# Fitting a nanobody to the helical face of a Dabb family protein

The surface this nanobody covers is a mostly helical face of a Dabb family protein from Microbacteriaceae, a hydrophobic patch bordered by polar and charged side chains. Every structure here, and every gain or loss in binding, is a computational estimate rather than a measurement.

Target: MTLRHIVSWKLAETDPELNRQQRRAIADALETLPALIPEILRLEVGSNIRESDTAHDVVLVADYADEAALDAYIVHPEHEKVAAFVRGLAASRVSVDYLV

Starting nanobody: QVQLQESGGGLVQPGGSLRLSCAASGLTGSILFMSWYRQAPGKERELVATTFAFGSNTQYADSVKGRFTISRDNAKNTVSLQMNSLKPEDTAVYYCNLFVIRRGRTLDYWGQGTQVTVSS

Folding the sequences together gives this model.
Amino acid sequence: MTLRHIVSWKLAETDPELNRQQRRAIADALETLPALIPEILRLEVGSNIRESDTAHDVVLVADYADEAALDAYIVHPEHEKVAAFVRGLAASRVSVDYLV
Amino acid sequence: QVQLQESGGGLVQPGGSLRLSCAASGLTGSILFMSWYRQAPGKERELVATTFAFGSNTQYADSVKGRFTISRDNAKNTVSLQMNSLKPEDTAVYYCNLFVIRRGRTLDYWGQGTQVTVSS
């Protein structure tokens, strides 16, 4: 069994070019983590391509062995700094965790 | 090599103002955010203010909101902290911090600090 962690963000930035730069920076920062945090079994970051009133801007899809591995990831120092970056740019955040 | 040089500290009376500056040299990669921290004698280092790349996003510690303003000059790789209505409680060594991404790695740089003393 694998735990799948999905997080979606809507960024606060309304200028399309700055927003796009922020999405790219968030993806780049998150993608540094698999090499540093062994609990991450798989990690993918996606940028939204379909605009709507309900659409978010960036999504993280990542896999962990179990809840203990996810908890270790959440408190990992390398994750904490990247999370601060994303949190500083996000207007909203939603998440879903489930077994696959 | 990346070097951070803080300046602008000093002695000031309560109610006064100071402007701190931090210049980065030798920097490669992209800055994700720039922060000011401070550490008073006998206390832990605390976050004061952060400015985030690609826009105008900022965050402040509750104790400095409305009195301090963080700003940056991307062309000069410089971050500044305007400190108004200073209080004795603001006395501390202030440190510049940069969080950078380069070639798929994140890097954390710290300055040497500048002393701010607020006393009558």

Numbering is sequential along each chain, not by an antibody scheme. Initially, the binder's CDR1 and CDR2 loops gather around target Phe85, while CDR3 reaches target Asp28, Thr32, Glu78 and Lys81. Each step modifies the running best and is compared with it. Substitutions come in pairs, so an outcome belongs to both together.

## Step 1: F33M+D108W

Binder Phe33 rests on target Lys81 and Phe85, and binder Asp108 forms a salt bridge with that lysine. If we introduce F33M+D108W, we see much tighter predicted binding, and the pair is carried forward.

Met33 keeps the contact with target Phe85, which binder Phe99 now also reaches, and Trp108 lies against target Lys81. Covering the lysine's aliphatic stem may be worth more than an exposed salt bridge.

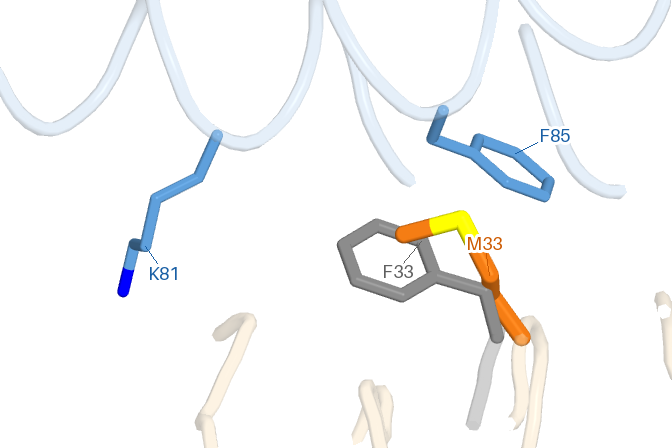
F33M, with the old side chain gray, the new one orange, and target Lys81 and Phe85 blue. Here and below, any dashes link polar atoms that lie close in one sampled model; some don't hold up in repeat predictions, and the text doesn't count them.

## Step 2: L32V+F52M

Binder Leu32 and Phe52 share target Phe85, with Phe52 also covering target Gly88 and Leu89. L32V+F52M in the binder is predicted to weaken binding sharply. No reliable pose emerges; shortening one side chain and removing a ring plausibly loosens the hydrophobic center.

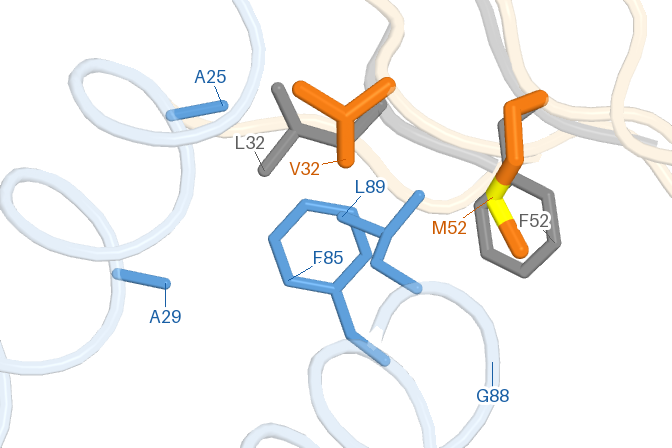
L32V+F52M with target Phe85, Gly88 and Leu89.

## Step 3: F54L+F99L

Binder Phe54 touches target Gln21 and makes a backbone hydrogen bond to Gln22; binder Phe99 contacts target Lys81, Val82 and Phe85. In the F54L+F99L variant, the modelled interaction is strengthened, making this the running best.

Leu54 keeps those interactions and adds packing against target Gln22, while Leu99 gives up target Val82. Binder Met33 now reaches target Ala84, binder Asn57 hydrogen-bonds to the target Gly88 backbone, and binder Arg105 forms a salt bridge with target Glu78. The smaller side chains may let the loops settle closer.

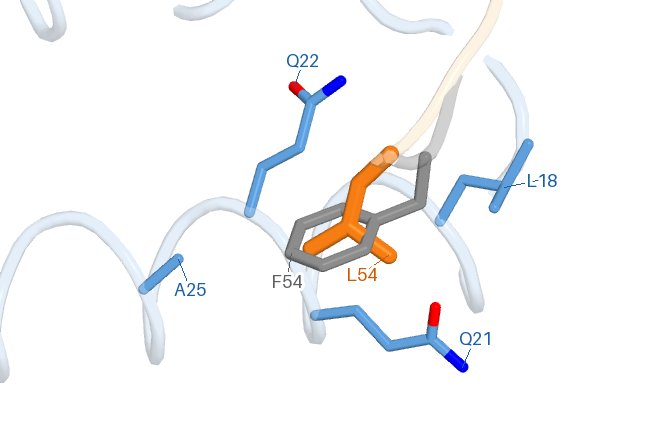
F54L with target Leu18, Gln21, Gln22 and Ala25.

## Step 4: F52V+Q59A

Binder Phe52 spans target Phe85, Gly88 and Leu89, whereas binder Gln59 only grazes target Arg87 and Gly88. With F52V+Q59A, we see looser predicted binding. Val52 reaches only target Leu89, Ala59 makes no lasting contact, and binder Met33, Leu54 and Leu99 all lose packing. Valine seems too short for this patch.

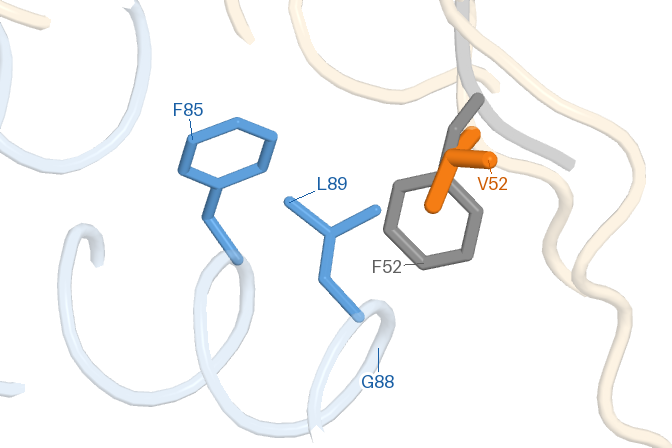
F52V with target Phe85, Gly88 and Leu89.

## Step 5: M33L+G55R

Binder Met33 lies on target Ala84 and Phe85, and binder Gly55 skims target Glu13, Leu18 and Gln22. Together, M33L+G55R greatly weakens computed binding. The complex cannot be placed reliably; leucine's branch or arginine's bulk may crowd the fit.

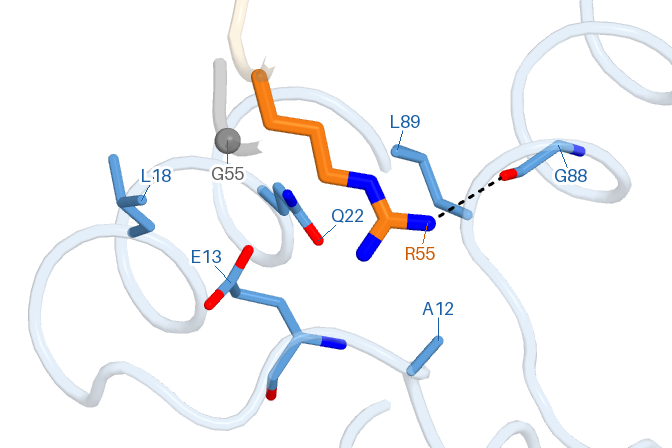
G55R with target Glu13, Leu18 and Gln22.

## Step 6: N57R+W108D

Binder Asn57 hydrogen-bonds to the target Gly88 backbone and touches target Leu89; binder Trp108 covers target Lys81. In the N57R+W108D variant, the predicted interaction is weakened.

Arg57 preserves asparagine's contacts and adds target Ala12, but Asp108 hardly reaches the lysine and does not recover its original salt bridge. Binder Leu99 loses target Phe85, and binder Arg105 its salt bridge. Lost CDR3 contact looks the likelier cause.

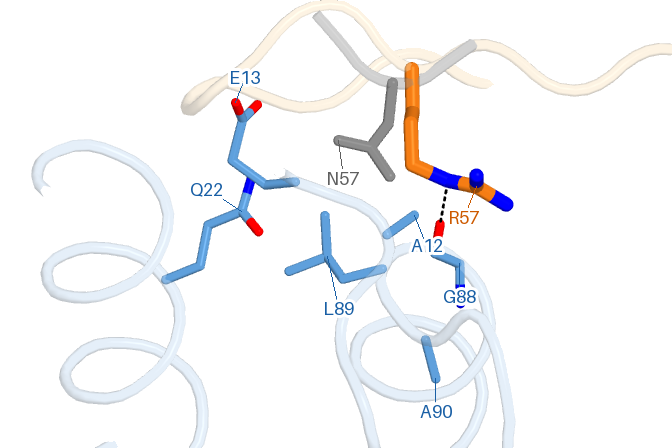
N57R with target Ala12, Gly88 and Leu89.

## Step 7: G55H+I101R

Binder Gly55 sits near target Glu13, Leu18 and Gln22, and binder Ile101 leans on target Asp28 and Thr32. If we introduce G55H+I101R, modelled binding becomes far looser.

The nanobody docks differently, with His55 on target Phe85, Gly88 and Leu89. Arg101 forms a salt bridge with target Asp28 but lies against the like-charged target Arg24. The larger side chains probably do not fit the earlier arrangement.

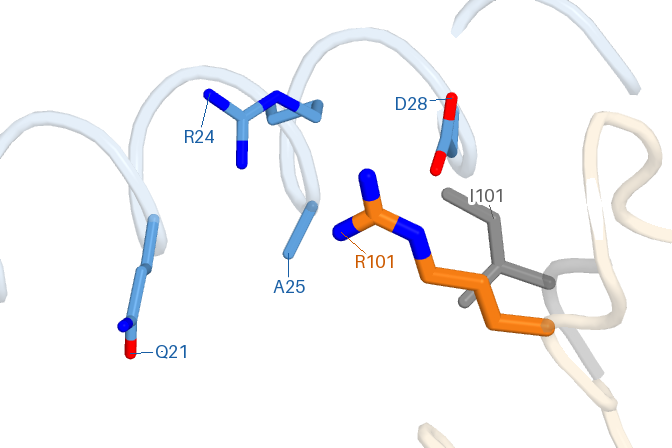
I101R with target Arg24 and Asp28, the old binder overlaid on the variant's pose.

## Step 8: L54R+G104F

Binder Leu54 nestles against target Gln21 and Gln22, while binder Gly104 brushes target Thr32. The bulkier L54R+G104F pair is predicted to weaken binding severely. The pose changes and neither new residue holds a contact, suggesting that the added volume is poorly accommodated.

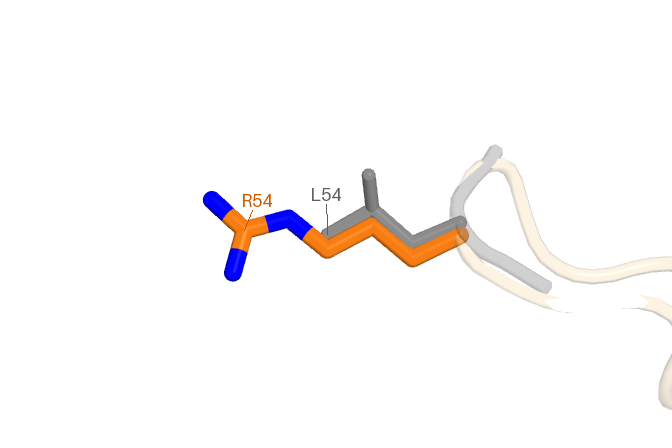
L54R, the old binder overlaid on the variant's pose, with no target residue near enough to draw.

## Step 9: L107F+W108I

Binder Leu107 just reaches target Lys81, which binder Trp108 covers. In the L107F+W108I variant, the computed interaction is greatly weakened. There is no dependable pose to inspect, but a neighboring phenylalanine apparently cannot stand in for the tryptophan.

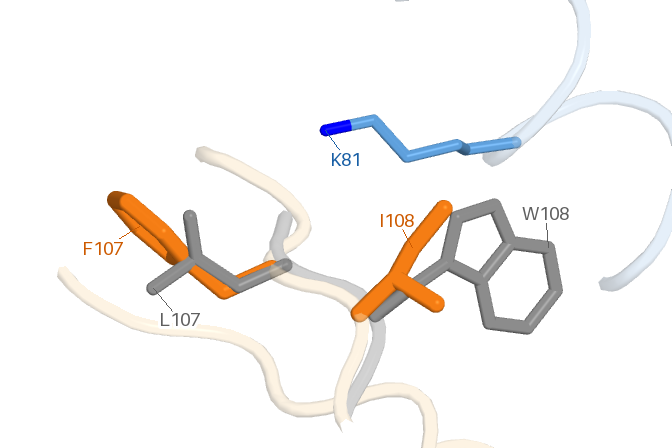
L107F+W108I with target Lys81, the variant overlaid on the earlier pose.

## Step 10: F52Y+L99F

Binder Phe52 covers target Phe85, Gly88 and Leu89, and binder Leu99 meets target Lys81 and Phe85. With F52Y+L99F, we see looser predicted binding.

Both rings retain these contacts, and Phe99 adds target Val82. However, binder Met33 loses target Ala84, binder Arg105 its salt bridge, and binder Thr106 its backbone hydrogen bond to target Lys81. Extra central bulk may lift the neighbors away, consistent with step 3.

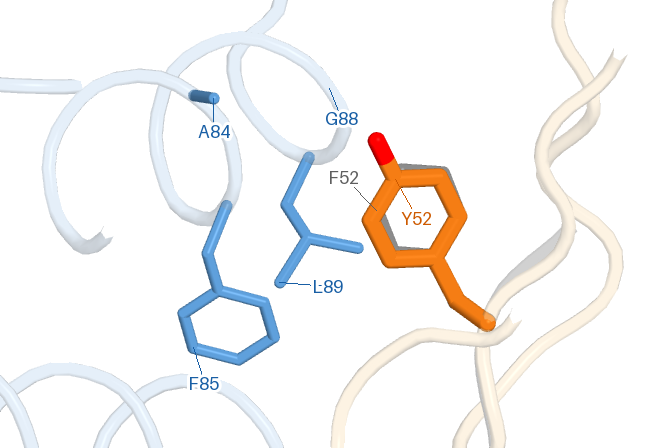
F52Y with target Ala84, Phe85, Gly88 and Leu89.

## Step 11: L32F+F52I

Binder Leu32 and Phe52 both press on target Phe85. Moving the aromatic ring from CDR2 to CDR1 with L32F+F52I weakens modelled binding considerably. In the altered pose, Phe32 lies on target Leu18 and Gln21, and Ile52 only grazes that leucine. Shape seems to matter beyond overall hydrophobicity.

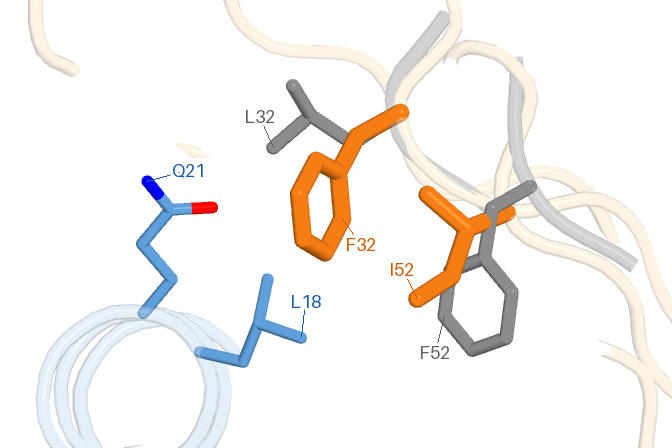
L32F+F52I with target Leu18 and Gln21, the old binder overlaid on the variant's pose.

## Step 12: R105H+W108I

Binder Arg105 pairs with target Glu78, close to the like-charged target Lys81 under binder Trp108. In the R105H+W108I variant, the predicted interaction is much weaker. His105 brushes target Glu13 and Ile108 meets target Leu18, across the site from their former partners. Losing both charge and ring may unmoor CDR3.

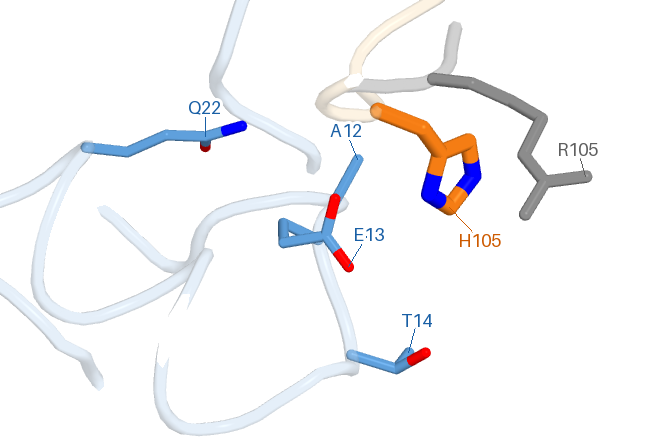
R105H with target Ala12, Glu13, Thr14 and Gln22, the old binder overlaid on the variant's pose.

## Step 13: L32V+L99Y

Binder Leu32 and Leu99 contact target Phe85, and Leu99 also meets target Lys81. If we introduce L32V+L99Y, we see far looser computed binding.

Those contacts survive and binder Ile101 gains target Ala29, but the binder loses the Arg105 salt bridge and the Thr106 backbone hydrogen bond. Both also vanish in step 10, so a ring at binder position 99 may displace this part of CDR3.

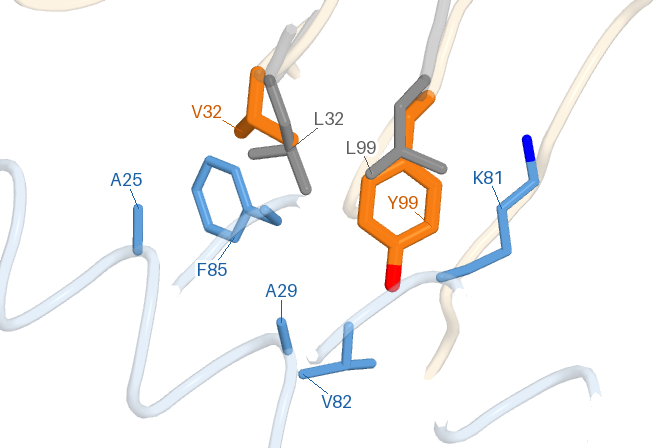
L32V+L99Y with target Lys81, Val82 and Phe85.

## Step 14: L32E+T106S

Binder Leu32 touches target Phe85, and binder Thr106 makes a backbone hydrogen bond to target Lys81. The more polar L32E+T106S pair is predicted to weaken binding sharply. No trustworthy pose results. Serine could keep a backbone bond, so a charge against the hydrophobic patch is the stronger suspect.

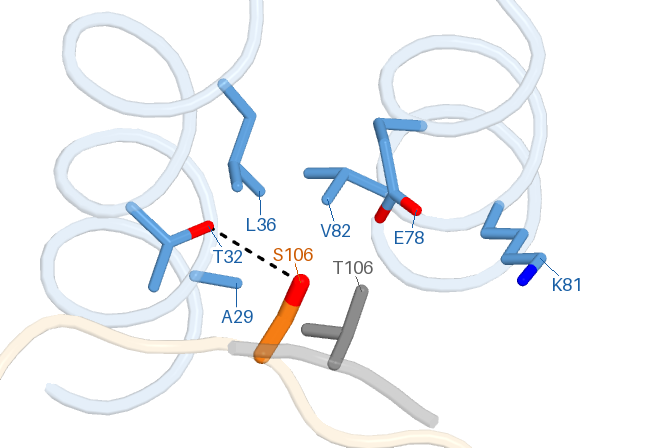
T106S with target Glu78, Lys81 and Val82.

## Step 15: F52Y+L99E

Binder Phe52 and Leu99 help enclose target Phe85. In the F52Y+L99E variant, the modelled interaction is severely weakened, and the pose is uncertain. Tyr52 costs less when paired with Phe99 in step 10, which points to a penalty for burying glutamate, even near target Lys81.

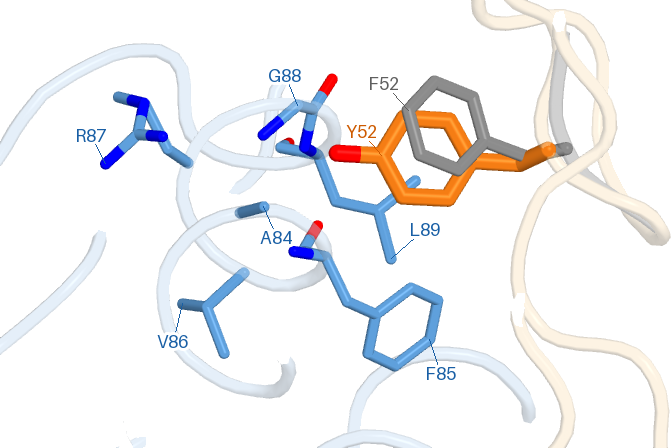
F52Y with target Phe85, Gly88 and Leu89, the variant overlaid on the earlier pose.

## Step 16: M33I+W108Y

Binder Met33 contacts target Ala84 and Phe85, and binder Trp108 lies along target Lys81. With M33I+W108Y, predicted binding is much looser. Tyr108 still meets the lysine, but Ile33 holds only target Phe85, which binder Leu99 loses. Methionine's reach and tryptophan's breadth may matter, though these modest contact changes hardly explain so large a drop.

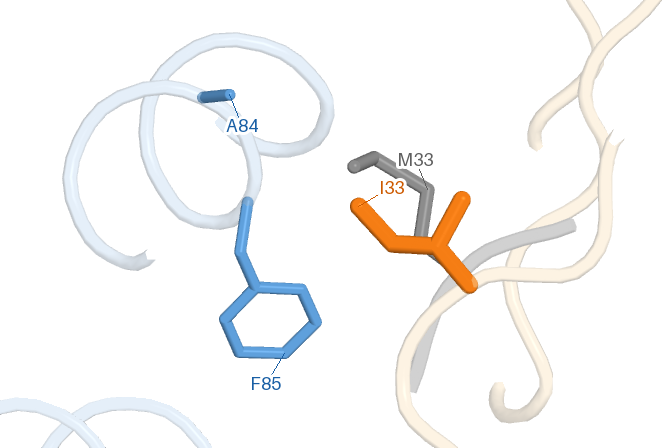
M33I with target Ala84 and Phe85.

## Step 17: L32I+R105L

Binder Leu32 rests on target Phe85, while binder Arg105 pairs with target Glu78. L32I+R105L in the binder greatly weakens computed binding. No pose is reliable, but Leu105 cannot form a salt bridge, and Ile32, branching nearer the backbone, may fit poorly.

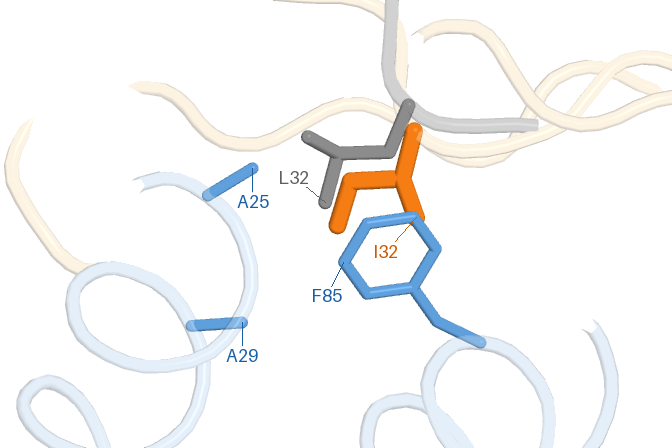
L32I with target Ala25, Ala29 and Phe85, the variant overlaid on the earlier pose.

## Step 18: L32E+M33P

Binder Leu32 and Met33 form CDR1's contact with target Phe85. In the L32E+M33P variant, the predicted interaction is far weaker. The placement is unresolved; glutamate brings charge to a nonpolar site, and proline may distort the backbone.

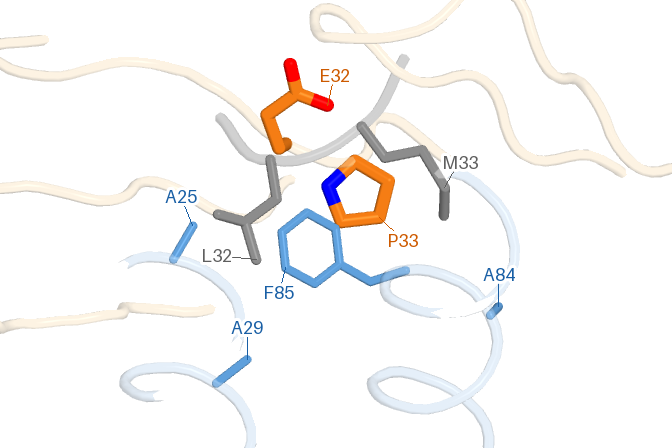
L32E+M33P with target Ala25, Ala29, Ala84 and Phe85.

## Step 19: R102S+L107Y

Binder Arg102 has no persistent target contact, and binder Leu107 only brushes target Lys81. If we introduce R102S+L107Y, we see tighter predicted binding, and the pair is kept.

Neither new residue engages the target more than its predecessor. Elsewhere, binder Ile101 gains target Ala29 and binder Arg105 adds packing against target Glu78, while binder Asn57 loses its bond to target Gly88. Direct contacts do not explain the gain; CDR3 may simply sit better.

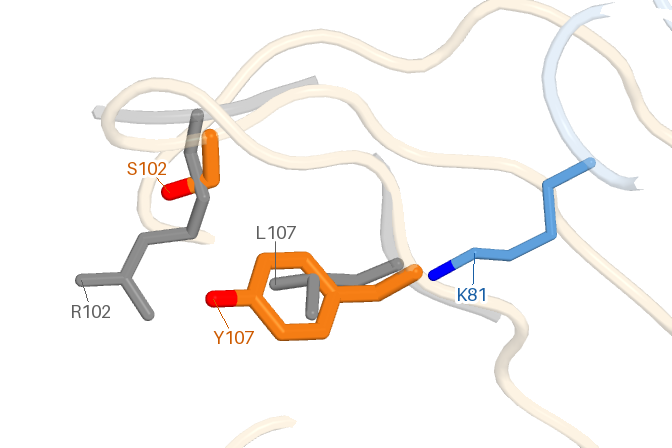
R102S+L107Y with target Lys81.

## F33M+F54L+L99 and the other retained substitutions

The best design overall carries F33M+D108W, F54L+F99L and R102S+L107Y. It is predicted to bind far better than the start, with a confidently modelled interface.

Final nanobody: QVQLQESGGGLVQPGGSLRLSCAASGLTGSILMMSWYRQAPGKERELVATTFALGSNTQYADSVKGRFTISRDNAKNTVSLQMNSLKPEDTAVYYCNLLVISRGRTYWYWGQGTQVTVSS

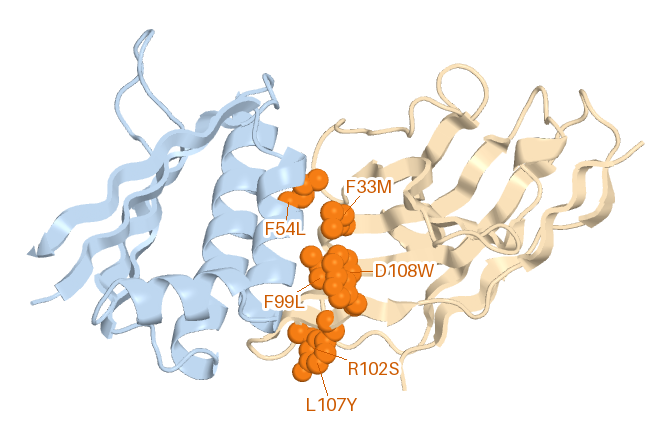
The whole final complex, with the target pale blue, the binder pale orange, and side chains that differ from the start as orange spheres.

## What this target wants

The predictions favor a closely fitted hydrophobic cluster around target Phe85: leucines at binder positions 32 and 99, a flexible methionine at 33 that also reaches target Ala84, and a phenylalanine at 52 extending over target Gly88 and Leu89.

Alongside it, they favor the broad ring of binder Trp108 over target Lys81 and Ala84, the positive charge of binder Arg105 at target Glu78, and the backbone hydrogen bond from binder Thr106 to target Lys81. Aliphatic side chains suit the other helical stretch, with binder Leu54 on target Gln21 and Gln22, and binder Ile101 on target Asp28, Ala29 and Thr32. Binder Ser56, Asn57 and Gln59 supply hydrogen bonds to target Glu13, Gln22 and the Gly88 backbone, respectively.

The predictions disfavor pairs that put charge at binder position 32 or 99, a ring at 99 or bulk at 55, or that replace binder Leu32, Met33, Phe52, Arg105 or Trp108, even conservatively. Because no substitution is tested alone, each positional preference remains an inference.